# Design review: a minibinder for a bacterial methyl-accepting chemotaxis sensory transducer

Target sequence: MEVTGEIKFTLLSQTDTEVTAEMPVQKGILNPFGIVHAGAMLWFADVAASVLVIGKTMPTEGMQGFPLAINLNANFTGNNKTGKFLAKSEFIKKGKTVSVVRTQVTDTDGKIIADVTTNHLLSS

Starting binder sequence: SEREDLFKIARYARENADDPKAFEKIKKLLEDFIKKYGFSVDLSDAKDLDMIFANMRALFFLIASRQ

Structure prediction before any mutation:
């Protein structure tokens, strides 16, 4: 599924140990029954986790070390037809070569929608 | 290209990071970039250069993931 200009990924905060973001429920990520596609949820979690792993390194020409997700495990525990989703990504392990990130996606009431663990390797 | 255009914005932002008058221009350049290439990033809540840089890093990831 492709995310369009009607879908808004909003980065809310970034620290050395945590990223938070939000994504509204919009038509571009819904199936015909008004349920958010699992792929859109994975995309949302992956972006938030990747921002955390990239950290505060400012991109430059010839930049190396973009994170590469080399493993992803996801548990989908809910879905919503309206509102917005909140993602919180935090390090399980921040390694020199491989980082492990947990991203929990909730609604605004704290209902858990997805719990995603990703492993990231610097790309070259 | 997307990558080249974003690198130009990132370089301008780094060179002007200490200029308080540059914030709005940098944000506008990035908003125009997002619109031109159809990225799903919303900058309306980005209120300082740290958040602008964070959003640029997200955009670099999104460009790389299109490969």
């Amino acid at each position: 599924m492709e995310v369009t200009g009607e879908i808004k990924f909003t980065l809310l905060s970034q620290t050395d140990t945590e990223v938070t973001a939000e994504m509204p429920v919009q038509k571009g990520i819904l199936n015909p029954f008004g349920i958010v596609h699992a792929g859109a949820m994975l995309w949302f979690a992956d972006v938030a986790a990747s921002v955390l792993v990239i950290g505060k390194t400012m991109p430059t020409e010839g930049m190396q070390g973009f994170p590469l997700a080399i493993n992803l495990n996801a548990n989908f525990t809910g879905n919503n037809k309206t509102g917005k989703f909140l993602a919180k990504s935090e390090f399980i392990k921040k390694g020199k070569t491989v980082s492990v990130v947990r991203t929990q996606v909730t609604d605004t009431d704290g209902k858990i929608i997805a719990d995603v663990t990703t492993n990231h390797l610097l790309s070259s | 290209s997307e990558r080249e255009d974003l690198f130009k914005i990132a370089r301008y932002a780094r060179e002007n990071a200490d200029d308080p008058k540059a914030f709005e221009k940098i944000k506008k350049l990035l908003e125009d970039f997002i619109k031109k290439y159809g990225f799903s990033v919303d900058l309306s809540d980005a209120k300082d250069l740290d958040m602008i840089f964070a959003n640029m890093r997200a955009l670099f990831f999104l460009i790389a993931s299109r490969q």

All structures and outcomes described here were computed, and no affinity was measured.

## 1. Ala10Gly and Ser40Asp

For the Ala10Gly and Ser40Asp variant, predicted affinity fell sharply relative to the starting sequence. Binder Ala10 had grazed target Met58 and Pro59, while Ser40 had rested on target Ile7 and shared a backbone hydrogen bond with target Phe9. The variant could not be placed reliably, so its contacts offered no explanation.

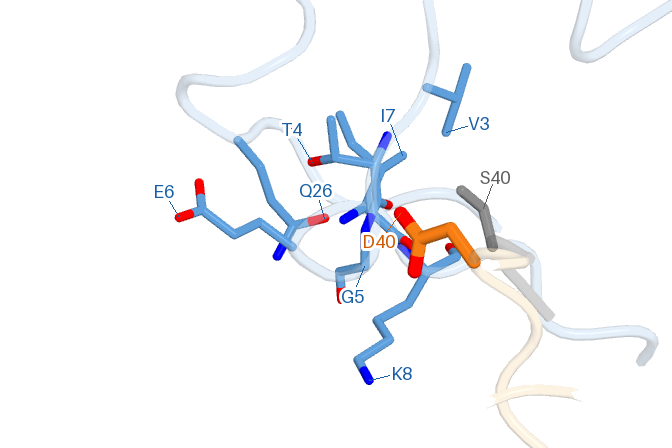
Ser40Asp laid onto the parent pose near target Glu6, Ile7 and Lys8, with the old side chain gray, the new one orange and target residues blue. Throughout, dashed lines are the polar contacts of just the one model drawn; the text counts only contacts that most of the models share.

## 2. Phe39Leu and Asp45Lys

Phe39Leu with Asp45Lys rendered the binder stickier toward the target in the prediction. In the binder's loop, Asp45 had sat near the similarly charged target Glu22. Lys45 formed a salt bridge there, plausibly outweighing its proximity to target Lys84. Leu39 added a backbone hydrogen bond to target Lys8, so either substitution could have helped. Both entered the parent sequence, the best design so far.

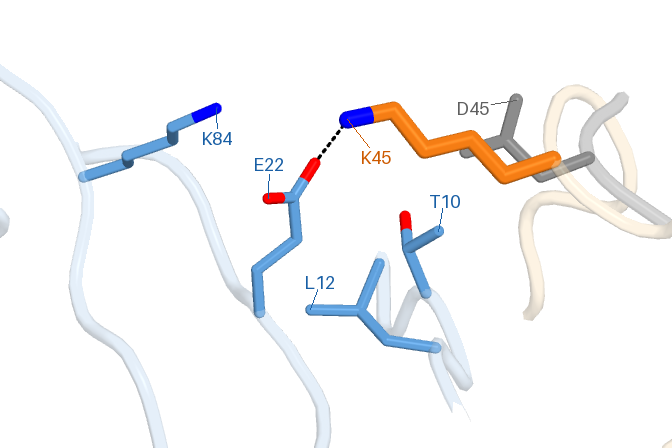
Asp45Lys beside target Thr10, Glu22 and Lys84.

## 3. Ser40Gly and Phe53Gly

The Ser40Gly and Phe53Gly variant's predicted affinity decreased. Gly40 kept the backbone bond to target Phe9 but lost serine's contacts with target Ile7 and Trp43. In helix 3, Gly53 scarcely reached target Met58, against which the phenylalanine had packed. Lost nonpolar contact and a more flexible helix were both plausible costs.

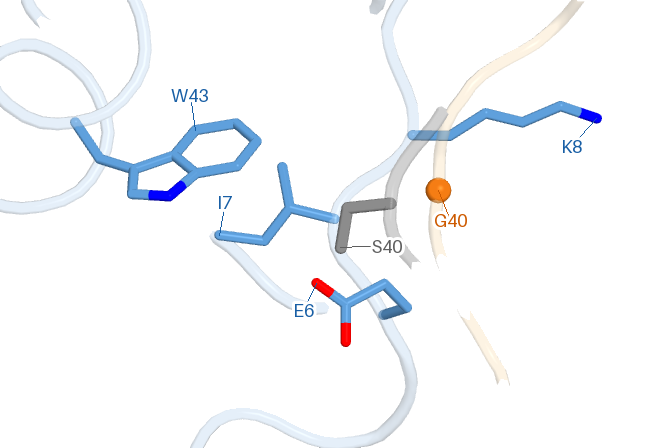
Ser40Gly near target Ile7, Lys8 and Trp43.

## 4. Phe7Ser and Arg57Tyr

Phe7Ser with Arg57Tyr was strongly unfavorable for modelled binding. In helix 1, Ser7 still met target Glu61 but gave up the ring's packing on target Pro59 and Thr60. Tyr57 lost arginine's hydrogen bond to the target Gly55 backbone, bonding instead to that of Met58 and reaching target Met63 and Phe66. The binder shifted and its Lys45 salt bridge disappeared, and the new contacts apparently did not compensate.

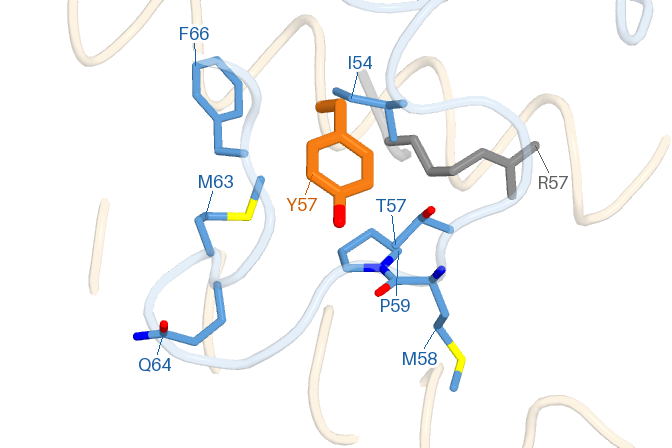
Arg57Tyr among target Ile54, Met58, Met63 and Phe66.

## 5. Ser40Phe, Met51Ile and Arg57Glu

The computed verdict on Ser40Phe, Met51Ile and Arg57Glu was a large loss in affinity. No dependable complex emerged. Glutamate cannot donate the side-chain hydrogen bond that Arg57 had offered target Gly55, but crowding at position 40 or disturbing Met51's packing on target Leu11 and Ser13 could also have contributed.

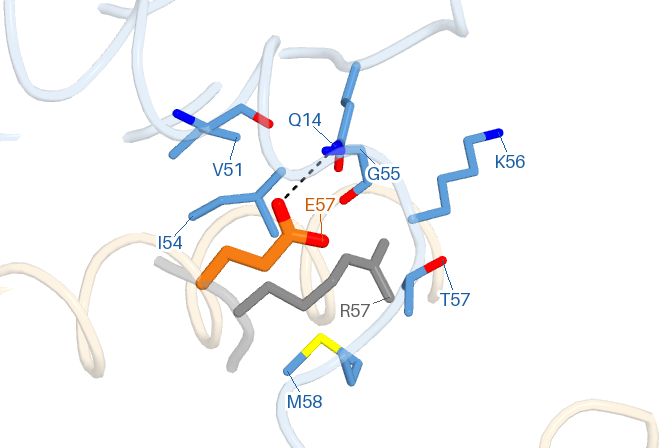
Arg57Glu near target Ile54, Gly55 and Lys56.

## 6. Arg3Leu and Arg57Val

With Arg3Leu and Arg57Val, predicted affinity dropped far below that of the parent sequence. Leu3 lost contact with target Met63. Val57 lay against target Val51 and Ile54 but made no bond to the Gly55 backbone, suggesting that a short nonpolar side chain could not replace arginine's reach and polar tip.

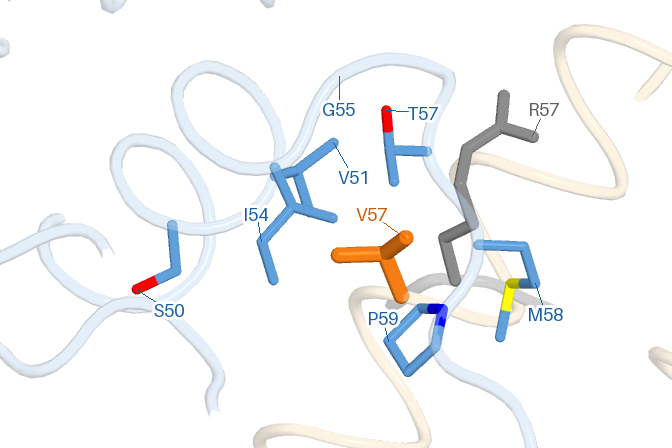
Arg57Val beside target Val51, Ile54 and Gly55.

## 7. Phe7Met and Leu62Phe

Phe7Met and Leu62Phe left the modelled binder less sticky. Met7 retained only Thr60 of the target stretch from Pro59 to Glu61. Phe62 added target Phe9 and Val47 to leucine's contact with Trp43, while binder Phe60 came away from target Phe66. Broader packing at position 62 did not appear to offset the losses.

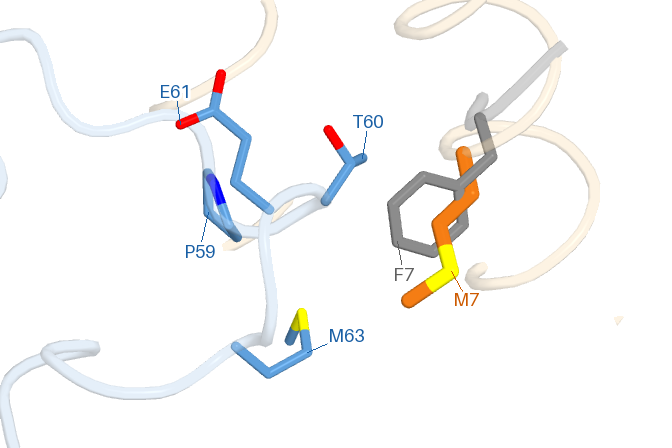
Phe7Met beside target Pro59, Thr60 and Glu61.

## 8. Val41Ile and Phe61Val

The Val41Ile and Phe61Val variant's predicted affinity increased. The longer Ile41 settled against target Phe9, which valine had only brushed. Val61 kept target Val47 and Ser50 while releasing Phe66. Binder Asp42 and Asn55 gained hydrogen bonds to target Thr10 and Leu11, respectively, suggesting a better-seated loop and helix, although binder Met51 lost its packing. Both substitutions were carried forward.

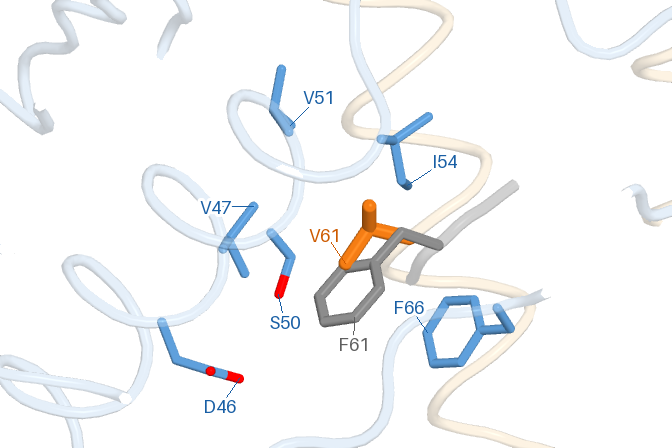
Phe61Val near target Val47, Ser50 and Phe66.

## 9. Ala54Met and Phe60Thr

Ala54Met with Phe60Thr was unfavorable for predicted binding. Met54 extended along target Leu11 through Gln14, where alanine had made little contact, but binder Arg57 no longer leaned on target Gln14. Thr60 kept target Pro59 and lost Met63. Competition for space with Arg57 or removal of the aromatic ring could have explained the decline.

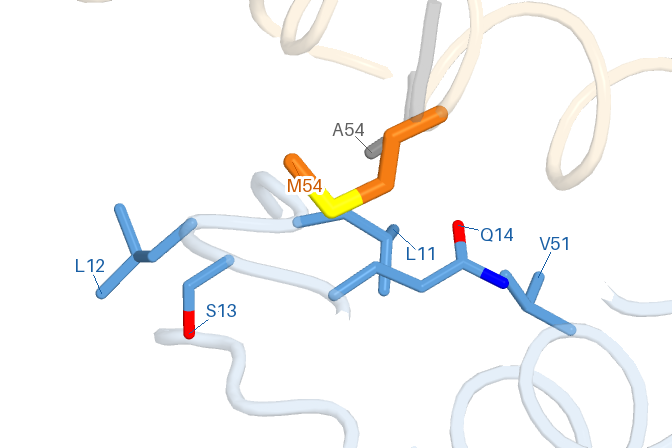
Ala54Met alongside target Leu11, Leu12, Ser13 and Gln14.

## 10. Arg14Ile and Asn55Gln

The prediction for Arg14Ile and Asn55Gln pointed to a loss in affinity. Ile14 still lay against target Met58, and Gln55 preserved both the packing on target Leu11 and the hydrogen bond to its backbone. Binder Arg57 and Phe60 even gained contact with target Met58, so the contacts did not explain this result.

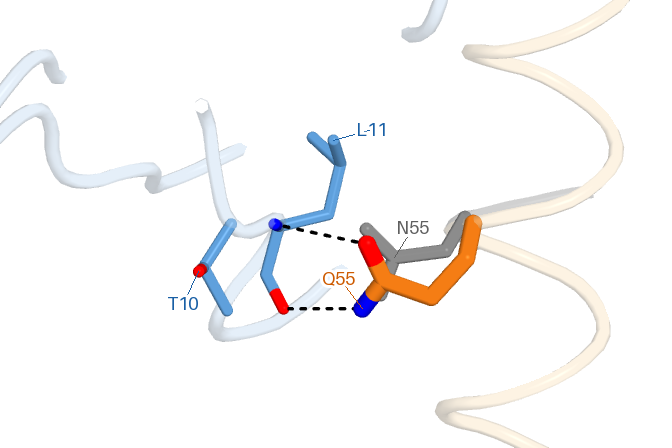
Asn55Gln beside target Thr10 and Leu11.

## 11. Ala58Tyr and Val61Ser

For Ala58Tyr with Val61Ser, expected affinity fell steeply from the parent sequence. The binder had no trustworthy placement. Ala58 had fitted against target Leu11, where tyrosine may have been too large, and serine would have offered less nonpolar surface than Val61 to target Val47.

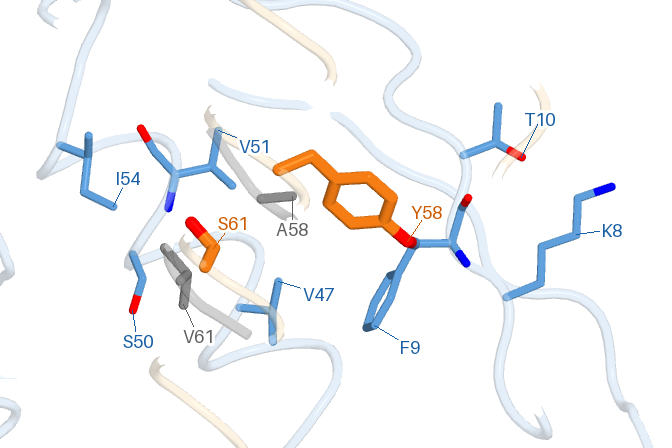
Val61Ser and Ala58Tyr near target Phe9, Val47 and Ser50.

## 12. Arg3Gln, Arg57Leu and Val61Leu

Arg3Gln, Arg57Leu and Val61Leu made the binder much less sticky in the prediction. Its position on the target was uncertain. Arg3 had hardly touched the target, whereas Arg57 had hydrogen-bonded to target Gln14 and the Lys56 backbone, which a leucine side chain cannot do. Leu61 may also have fitted target Val47 and Ser50 less well than valine.

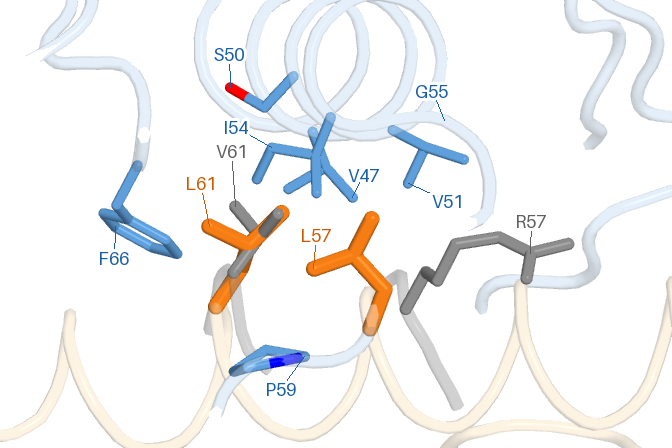
Arg57Leu and Val61Leu near target Val47, Ser50 and Gly55.

## 13. Ser40Ala and Leu62Ser

The Ser40Ala and Leu62Ser variant's computed affinity decreased. Ala40 held on to target Phe9 and Trp43 but lacked the hydroxyl for bonding to the Ile7 backbone. Ser62 only skimmed target Trp43, where leucine had packed, and was perhaps too short to cover the indole ring.

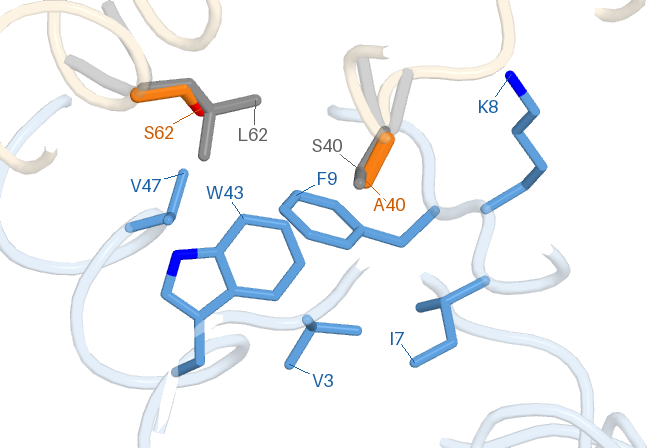
Ser40Ala and Leu62Ser around target Ile7, Phe9 and Trp43.

## 14. Ala64Met and Ser65Gln

Ala64Met with Ser65Gln was favorable for predicted binding. Near the end of helix 3, Ser65 had made no lasting contact, but the longer Gln65 hydrogen-bonded to target Trp43 and Asp46. Met64 presented a larger nonpolar side chain to target Phe66, which binder Phe60 also regained. Polar and nonpolar gains may both have mattered, and both substitutions joined the parent sequence.

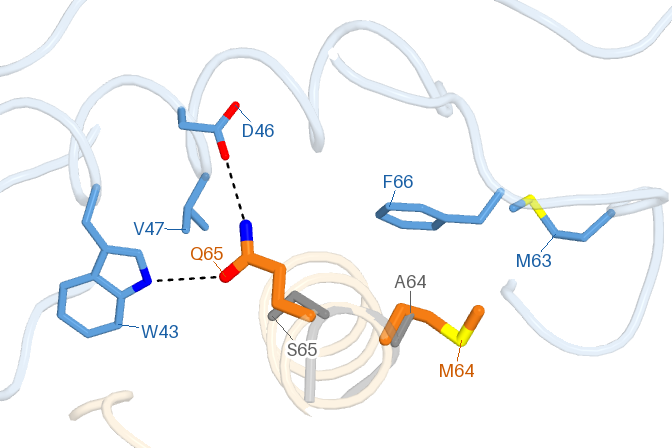
Ala64Met and Ser65Gln beside target Trp43, Asp46 and Phe66.

## 15. Phe7Met, Leu39Tyr and Asp42Val

The computed reading of Phe7Met, Leu39Tyr and Asp42Val was a large loss in affinity. Met7 made only glancing contact in place of the ring's packing on target Pro59 and Thr60. Tyr39 preserved the backbone bond to target Lys8, while Val42 kept the one to target Phe9 but lost that to Thr10. Binder Ala58 also left target Leu11, suggesting loosening at several sites.

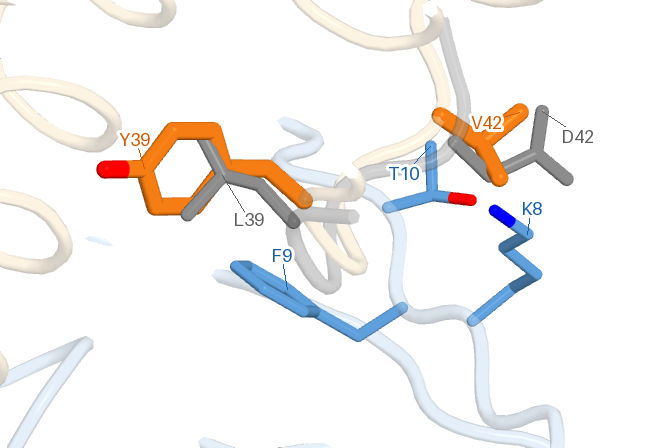
Asp42Val and Leu39Tyr along target Lys8, Phe9 and Thr10.

## 16. Leu62Phe and Gln65Met

With Leu62Phe and Gln65Met, predicted affinity fell sharply against the parent sequence. Phe62 rested on target Trp43 as leucine had. Met65 touched target Asp46 and Val47 but forfeited glutamine's hydrogen bonds, possibly leaving polar target groups without partners. Binder Leu39 also lost its bond to target Lys8.

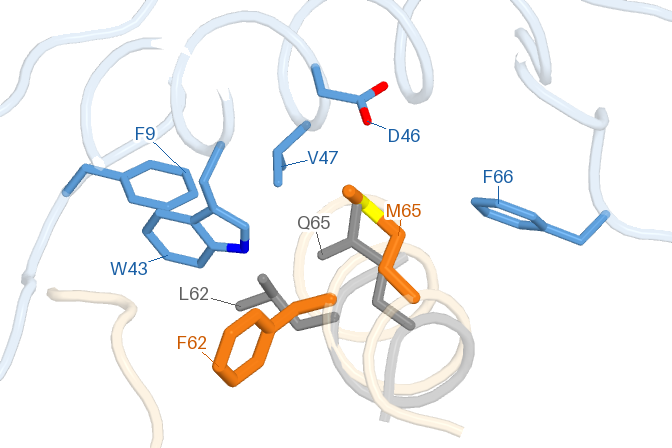
Gln65Met and Leu62Phe near target Trp43, Asp46 and Val47.

## 17. Ala54Ser and Ala58Met

Ala54Ser and Ala58Met rendered the modelled binder far less sticky. Ser54 gained a hydrogen bond to target Gln14, and Met58 reached beyond target Leu11 to Val47 and Val51. However, the binder's loop lost its bonds to target Lys8 and Thr10 and its packing on Trp43. Added bulk on helix 3 may have displaced the loop.

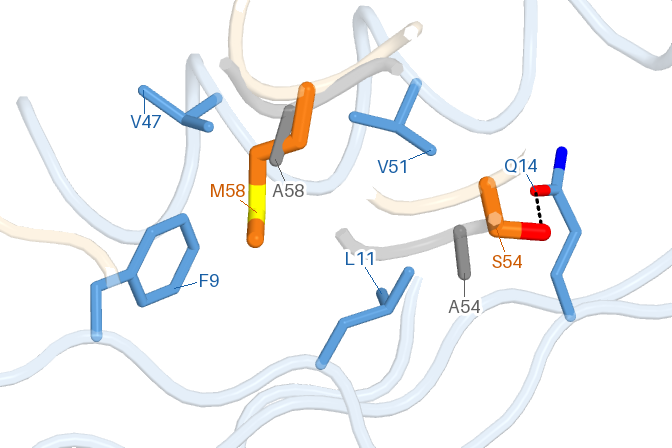
Ala58Met and Ala54Ser among target Leu11, Gln14, Val47 and Val51.

## 18. Ser40Gly, Ala46Val and Leu62Gln

The Ser40Gly, Ala46Val and Leu62Gln variant's predicted affinity increased. Gly40 kept only the backbone bond to target Phe9, Val46 lightly touched target Thr10, and Gln62 took over leucine's packing on target Trp43. Binder Arg57 gained target Val51, while Leu39 lost its bond to target Lys8. These contacts did not clearly account for the gain. All three substitutions were carried forward.

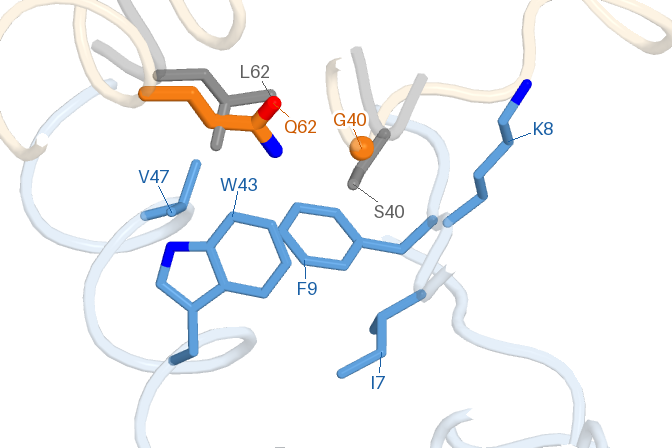
Ser40Gly and Leu62Gln near target Ile7, Phe9 and Trp43.

## 19. Phe60Leu, Gln62Leu and Met64Glu

Phe60Leu, Gln62Leu and Met64Glu together were unfavorable for predicted binding. Each position kept its partners: Leu60 met target Met63 and Phe66, Leu62 met target Trp43, and Glu64 met target Phe66. The cost may have lain in chemistry, such as a carboxylate against a nonpolar ring or the smaller surface of Leu60. The parent sequence was retained.

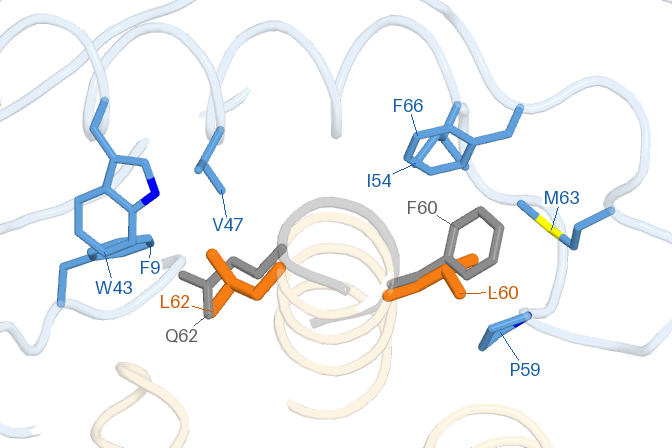
Phe60Leu and Gln62Leu near target Trp43, Met63 and Phe66.

## The resulting binder

Design 18 was the best overall, with a confidently modelled interface and far better predicted binding than the start. It carried Phe39Leu, Ser40Gly, Val41Ile, Asp45Lys, Ala46Val, Phe61Val, Leu62Gln, Ala64Met and Ser65Gln.

Final binder sequence: SEREDLFKIARYARENADDPKAFEKIKKLLEDFIKKYGLGIDLSKVKDLDMIFANMRALFVQIMQRQ

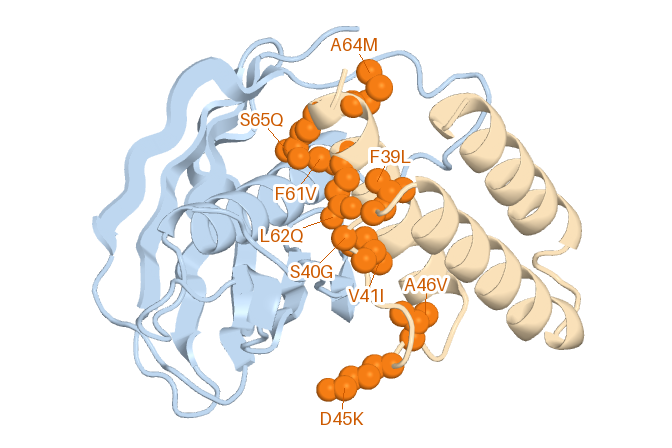
The final complex, with the target pale blue, the binder pale orange and side chains that differ from the start as orange spheres.

## What this target wants from a binder

Every design combined substitutions, so preferences at single positions remained inferences. In the binder's loop, the predictions favored backbone pairing of positions 40 and 42 with target Phe9, a nonpolar Ile41 against the same residue, and a positive Lys45 opposite target Glu22. Glycine at 40 appeared in both a gain and a loss, so it was at least tolerated.

On helix 3, they favored a long hydrogen-bond donor, Arg57, for target Gln14 and the backbone from Gly55 to Thr57. They also favored alanines at 54 and 58, a compact Val61 against target Val47 and Ser50, and glutamines at 62 and 65, the first packing on target Trp43 and the second bonding to it and Asp46. Large nonpolar side chains (binder Phe7, Phe53, Phe60 and Met64) suited the target loop from Met58 to Phe66.

The clearest change to avoid was replacing binder Arg57, since every such design showed a large predicted loss. The predictions also disfavored designs that removed the binder's rings at 7, 53 or 60, enlarged 54 or 58, or put phenylalanine or serine at 62. Extra local contact was a poor guide when existing hydrogen bonds were lost along with it.